# Minibinder replacements against a DUF86 domain-containing protein

The target was a DUF86 domain-containing protein from Pseudonocardiales.

Target sequence: MDAAPGPRVDGRSPMTPRRLDPSIVQARLSVMRGLLDDLAEVDAAGEPPLADNRMLRHGVERILTQLVEVATTINEHVAGARLQRVATSYRESFELAEECGLIDKQLRDDLLPSVGMRNVLVHEYLEIDLQKVVLAVPLALSCYRRYVQQVAAFVIRVD

Starting binder sequence: MSRRERRWRRRNEERFAEEAEGLPPEKIEPLAWFIFGGKTVEELDPEERRVYERALEEAKRRER

The predicted pose of the binder on its target:
């Protein structure tokens, strides 16, 4: 009963130090850039397509949740490598990202509301009000572009 | 409420007020929803509610 049933690297293994892997971060940033490109096209088209196309609104909601989720995976990787900590929530992942220097305090504060938004979008089966989707697009685009910029700069500094 | 959480709340209220300037009344609630983390108007705490109501009132004034 005292044998380790799995790897201890996830938070308790002194024999396998966690290391920041820039290729993992870069792969996630590539995913985020694609999502942001899609969101930028929606933003450029404005409200009428969103008002007229329910499938597009659902696609936008998925992009919004994916931005939060992918960013969380980056945050968790870096926090594990730099702090030897495991986030217990999406919110904590962004707090740890700031503690690591991955993002600054202002960006952390601007991103934290998107965790709440993601939770509502994931659990809401009723149609989300159109104006919420319309407004979320440019706001998420703005703060997640800043996320990509700060994270990319961080990887260059520590690589 | 922690010091970090109080700072985060004040930042969101300031951001909300800045972003609300110039918006028409129908966009004030959606903005609050985004900035305050997916809350409905009924879920806003007293300070969030105060800044929300002030912004909505100002937006209605601008449309007259």
């Amino acid at each position: 009963m005292d044998a380790a049933p799995g790897p201890r690297v996830d938070g308790r293994s002194p024999m396998t130090p966690r290391r920041l892997d820039p290729s993992i971060v870069q792969a996630r940033l590539s995913v985020m850039r694609g999502l942001l490109d899609d969101l930028a096209e929606v933003d450029a088209a404005g409200e009428p397509p969103l008002a007229d196309n329910r499938m597009l609104r659902h696609g936008v909601e998925r992009i919004l949740t994916q931005l939060v989720e992918v960013a969380t995976t980056i945050n968790e990787h870096v926090a594990g490598a730099r702090l030897q900590r495991v986030a217990t929530s999406y919110r904590e992942s962004f707090e740890l990202a700031e503690e690591c220097g991955l993002i600054d305090k202002q960006l952390r504060d601007d991103l934290l509301p998107s965790v709440g938004m993601r939770n509502v979008l994931v659990h809401e089966y009723l149609e989300i009000d159109l104006q919420k989707v319309v407004l979320a697009v440019p706001l998420a685009l703005s703060c997640y572009r800043r996320y990509v910029q700060q994270v990319a700069a961080f990887v260059i500094r520590v690589d | 409420m922690s010091r970090r959480e109080r700072r985060w709340r004040r930042r969101n209220e300031e951001r909300f007020a800045e972003e609300a300037e110039g918006l028409p009344p129908e966009k004030i609630e959606p903005l609050a929803w985004f900035i305050f983390g997916g809350k409905t108007v009924e879920e806003l705490d007293p300070e969030e509610r105060r800044v929300y109501e002030r912004a909505l009132e100002e937006a209605k004034r601008r449309e007259r």

All structures and effects described here were computed, and none came from experiment.

## Round 1: R11->E

R11, in the binder's first helix, lay against target Q106 and D109 and formed a salt bridge with D110. Replacing it with glutamate was predicted to be strongly deleterious. The model found no reliable placement for the variant, probably because a negative charge now faced the target's aspartates.

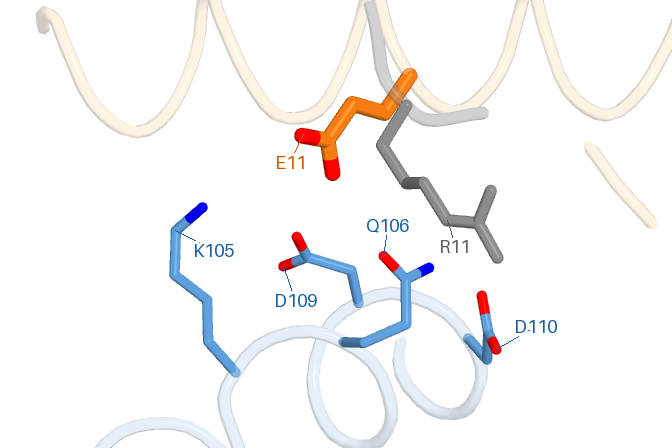
R11->E near target Q106, D109 and D110, with the old side chain gray, the new one orange and target residues blue. In every panel, a dashed line is a polar contact in that particular model; the text follows the consensus of the predictions, so the two can differ.

## Round 2: W33->Y

In the binder's second helix, W33 rested on target M117, V120 and K132. With tyrosine there, predicted affinity decreased sharply and the binding mode became uncertain. The smaller, more polar ring may have covered this largely nonpolar patch less well than the indole.

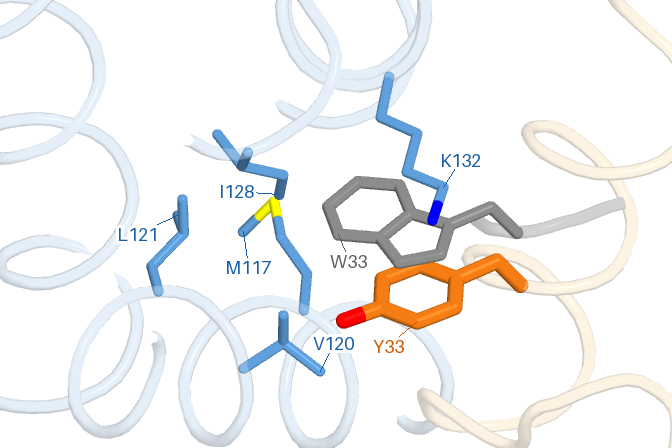
W33->Y near target M117, V120 and K132.

## Round 3: R15->G and F34->L

Binder R15, in the first helix, touched target D110 and hydrogen-bonded to its backbone. Binder F34, in the second, sat against target M117, A136, L139 and A140. The pair of replacements underperformed in silico.

The binder docked differently, with L34 against target Q26, L29, A152, V155 and I156, and G15 grazing R145 and Q149. Losing either the hydrogen bond or the aromatic ring could have weakened the original arrangement.

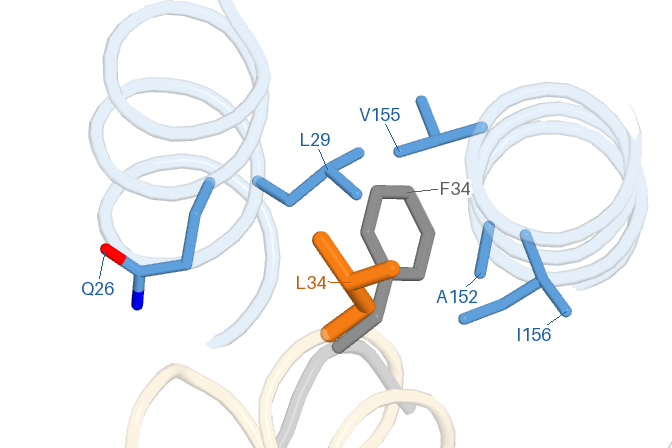
F34->L near target Q26, L29, A152, V155 and I156, with the old binder laid onto the new pose.

## Round 4: R7->D and P30->N

Binder R7 only brushed target K105, whereas P30, in the second helix, fitted against target Q131, K132 and L135. The variant was far less likely to bind, by the model, and had no dependable docking. Aspartate near an acidic surface or polar asparagine in place of a compact nonpolar ring could each have been responsible.

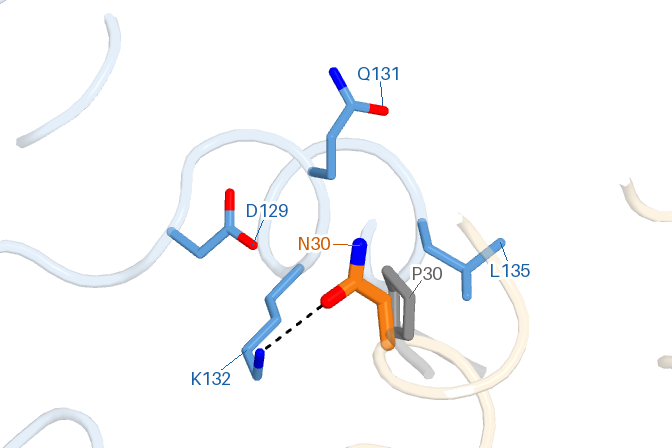
P30->N near target Q131, K132 and L135.

## Round 5: F34->M

This round changed only binder F34, the ring against target M117, A136, L139 and A140. Methionine was predicted to impair binding severely, and no convincing complex emerged. Hydrophobicity alone was apparently insufficient, and a flexible chain may have filled the site less well than a flat, rigid ring.

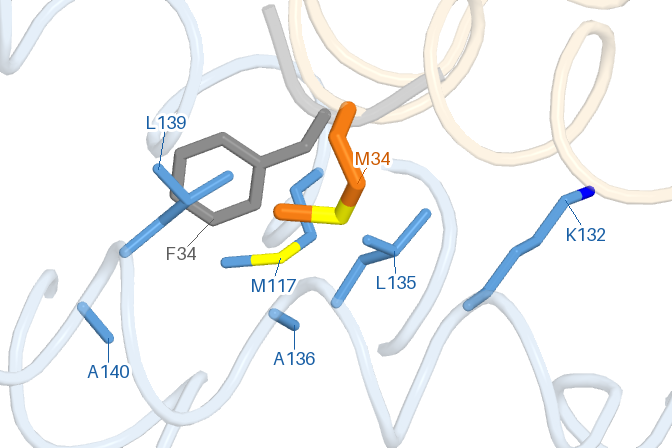
F34->M near target M117, A136, L139 and A140.

## Round 6: N12->D

N12, in the binder's first helix, made only glancing contact with target D109 and P113. Predicted affinity fell steeply with aspartate, and the model could not settle on a placement. Since the shape hardly changed, repulsion from target D109 was the likely cause.

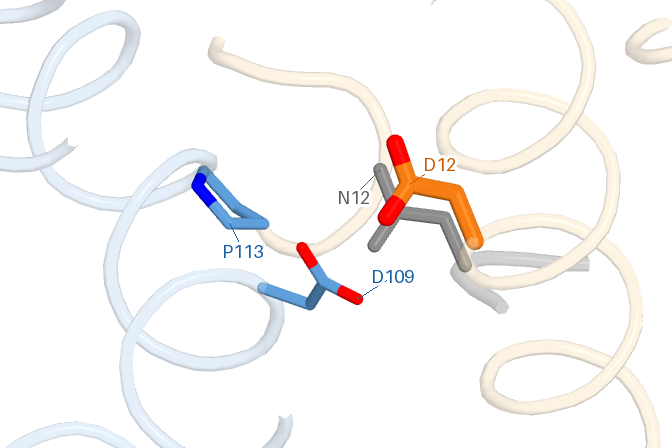
N12->D near target D109 and P113.

## Round 7: R7->F and E19->V

Both positions lay at the fringe of the interface in the binder's first helix, R7 just reaching target K105 and E19 just reaching L139. Together the replacements were predicted to be deleterious, and the docking was unreliable. Such faint contacts did not explain the result, so the starting design remained the best so far for reasons that were unclear.

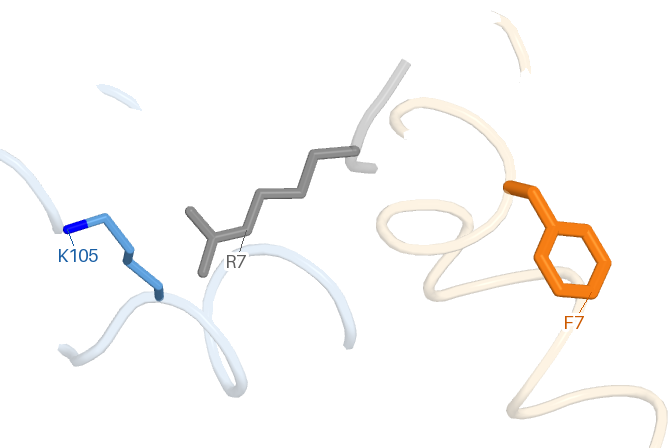
R7->F near target K105, with the variant laid onto the earlier design's pose.

## Round 8: W8->Y

W8, in the binder's first helix, lay on target D109, L112 and P113 and hydrogen-bonded to the backbone of D109. With tyrosine, predicted affinity increased greatly, and this variant became the best design so far.

Y8 touched the same residues without the hydrogen bond, which was evidently dispensable. The smaller ring may have seated more comfortably, though the contacts alone did not account for so large a gain.

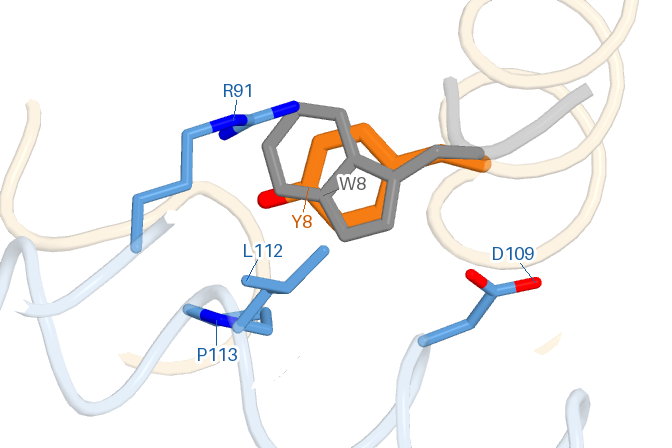
W8->Y near target D109, L112 and P113.

## Round 9: G37->M

G37, in a binder loop, skimmed target P113, G116 and M117. Methionine greatly underperformed the Y8 design in silico.

M37 pressed on target G116, and binder F34 gained contact with P113. Farther away, binder R4 lost its salt bridge to target E99 and moved away from R108. A long side chain where there had been none may have shifted the whole binder.

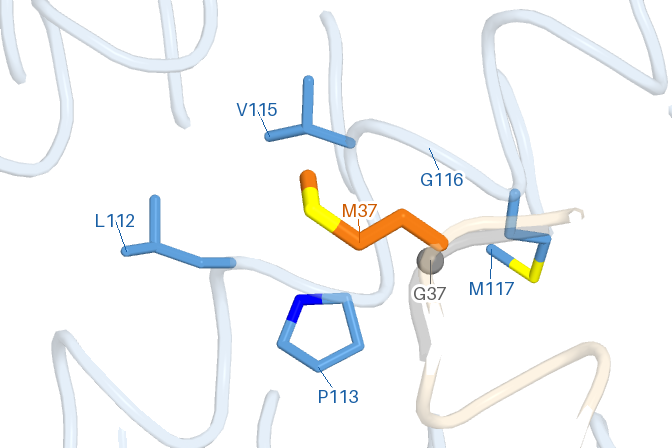
G37->M near target P113, G116 and M117.

## Round 10: E5->M

E5, early in the binder's first helix, formed a salt bridge with target R91. Methionine there was predicted to be highly deleterious. M5 found no lasting partner, and binder R4 again parted from target E99 and R108. The E5 salt bridge probably helped hold down this end of the helix.

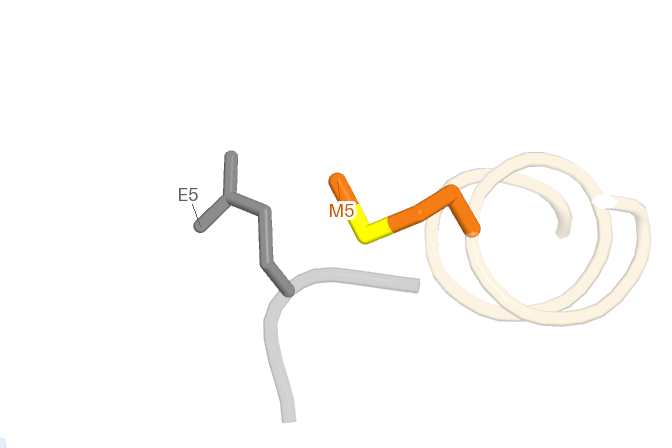
E5->M with the old binder laid onto the new pose and no target residue close enough to be drawn.

## Round 11: R11->S

In the best design so far, binder R11 touched target Q106 and D109 and paired with D110, although it also lay near the positive R146. Serine made the binder much less likely to bind, by the model.

S11 kept no stable contact, and binder R4 lost its contacts with target E99 and R108. Taken with round 1, this suggested that avoiding a negative charge was not enough and that arginine's reach and positive charge mattered.

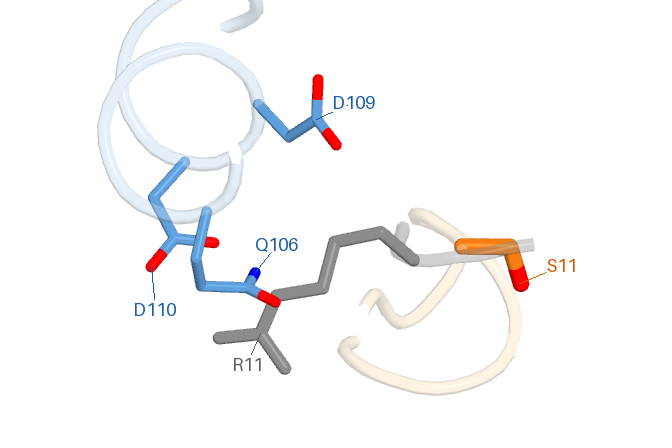
R11->S near target Q106, D109 and D110.

## Round 12: P30->V and F34->L

Binder P30 rested against target Q131, K132 and L135, and F34 against M117, A136, L139 and A140. The combination was predicted to impair binding heavily and gave no trustworthy placement. Both new residues were nonpolar, pointing to shape as the problem. The result matched the earlier losses of the ring at 34, but valine's share was unknown.

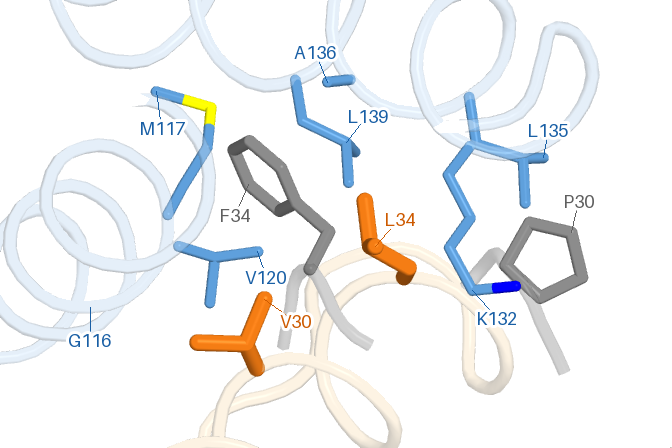
P30->V and F34->L near target M117, K132, L135, A136 and L139.

## Round 13: F34->W and G38->Q

Binder F34 occupied its site on target M117, A136, L139 and A140, while G38, in the loop beyond, lightly touched G116, M117 and V120. The pair was predicted to be neutral and was not carried forward.

W34 kept the old contacts and added target P113 and S114. Q38 settled against target G116, M117 and V120 and hydrogen-bonded to the backbone of P113 and M117. Binder R15 gained a salt bridge to target D110, but R7 lost one to D109 and R4 left R108. Gains and losses may have cancelled.

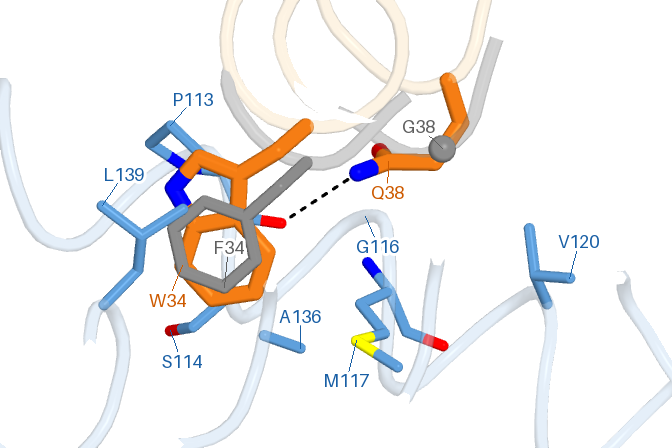
F34->W and G38->Q near target P113, S114, M117, V120, A136 and L139.

## Round 14: T40->N

T40, in a binder loop, had no persistent contact with the target. Asparagine was predicted to be beneficial, and it joined Y8 in the best design so far.

N40 hydrogen-bonded to target K132, perhaps because its amide reached farther than the threonine hydroxyl. That bond seemed to outweigh the loss of the salt bridge between binder R7 and target D109.

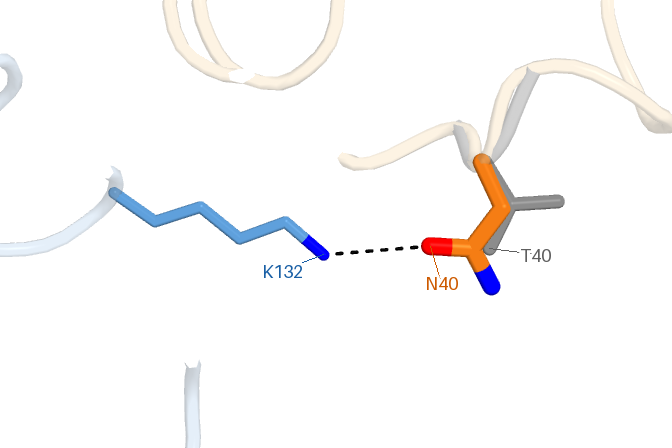
T40->N near target K132.

## Round 15: E21->R and F34->Y

E21, in a binder loop, made no regular target contact, and F34 lay on target M117, A136, L139 and A140. This variant outperformed the best design so far in silico, and both replacements were carried forward.

R21 still had no steady partner, while Y34 held target M117, A136 and L139 but not A140. Binder R11 gained a salt bridge to target D109 and left Q106, R4 lost a salt bridge to E95, and Y8 lost touch with P113. Keeping an aromatic ring probably preserved the fit, but the gain could not be assigned to either replacement.

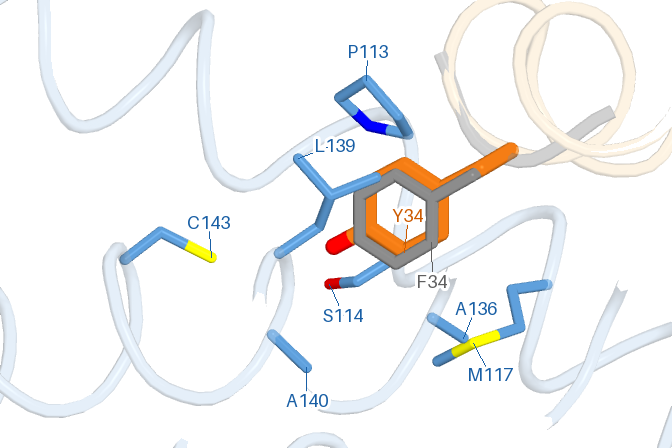
F34->Y near target M117, A136, L139 and A140.

## Round 16: E5->R

Binder E5 was still paired with target R91. When its charge was reversed, predicted affinity decreased. R5 made no lasting contact, and, as with methionine, the missing salt bridge was the simplest explanation.

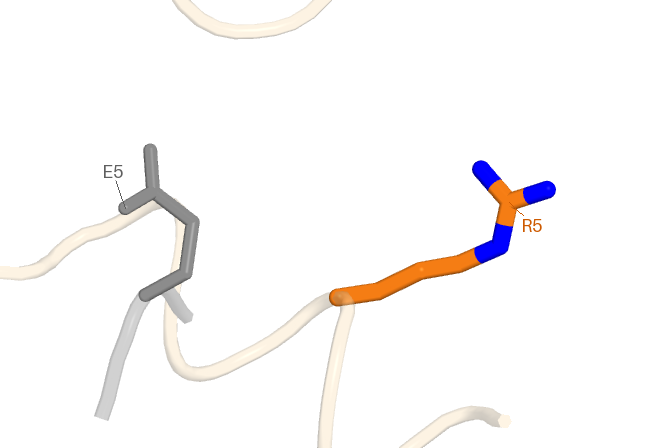
E5->R with the old binder laid onto the new pose and no target residue close enough to be drawn.

## Round 17: E5->Q and L31->A

Binder E5 bridged to target R91, and L31, in the second helix, leaned on target L135. The two replacements were predicted to impair binding and were dropped.

Q5 and A31 only grazed those partners. Binder R11 traded its salt bridge with target D109 for contact with Q106 and came near R146, K27 lost a hydrogen bond to Q131, and E19 met L139. Losing the charge, the nonpolar bulk or both could have explained the decline.

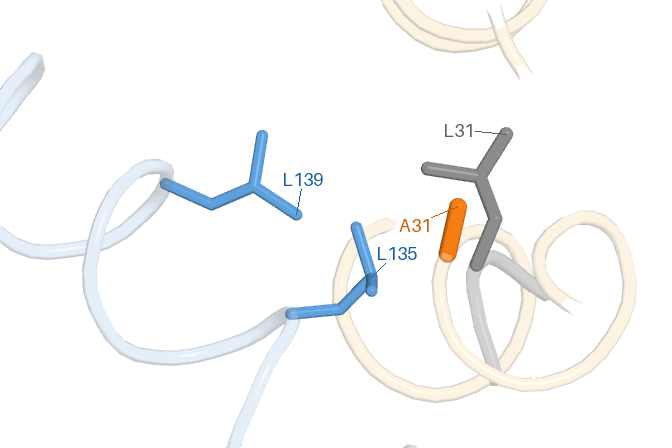
L31->A near target L135 and L139.

## The final design

The best design overall came from round 15 and carried W8->Y, E21->R, F34->Y and T40->N. Its modelled interface was confident, and it far outperformed the starting design in silico.

Final binder sequence: MSRRERRYRRRNEERFAEEARGLPPEKIEPLAWYIFGGKNVEELDPEERRVYERALEEAKRRER

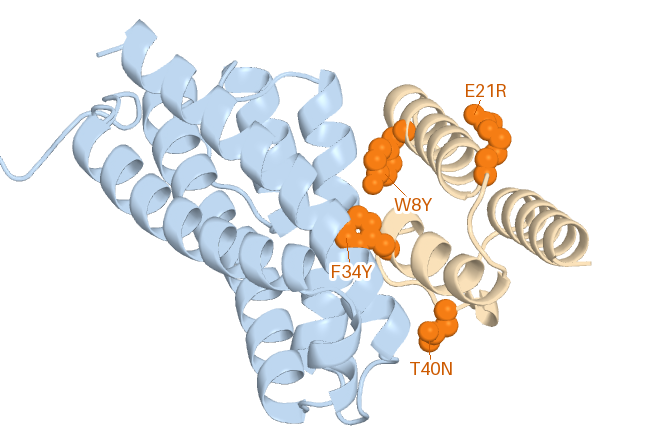
The final complex, with the target pale blue, the binder pale orange and side chains that differ from the start as orange spheres.

## What the target wants from a binder

Along the binder's first helix, the predictions favored complementary charges: glutamate at 5 for target R91, and arginine at 11 for target D109 and D110. Between them, tyrosine at 8 was preferred to tryptophan against target D109 and L112.

On the second helix, they favored aromatic rings around target M117: tryptophan at 33, reaching V120 and K132, and phenylalanine or tyrosine at 34, reaching A136 and L139. Tryptophan at 34 was tolerated alongside Q38. Binder P30 and L31 covered target L135, though neither was tested alone. At the edge, asparagine at 40 was favored for its hydrogen bond to target K132, and binder K27 bonded to Q131.

The predictions disfavored acids at binder positions 11 and 12, a short side chain at 11, loss of the acid at 5, tyrosine at 33, non-aromatic residues at 34 and a bulky replacement for G37.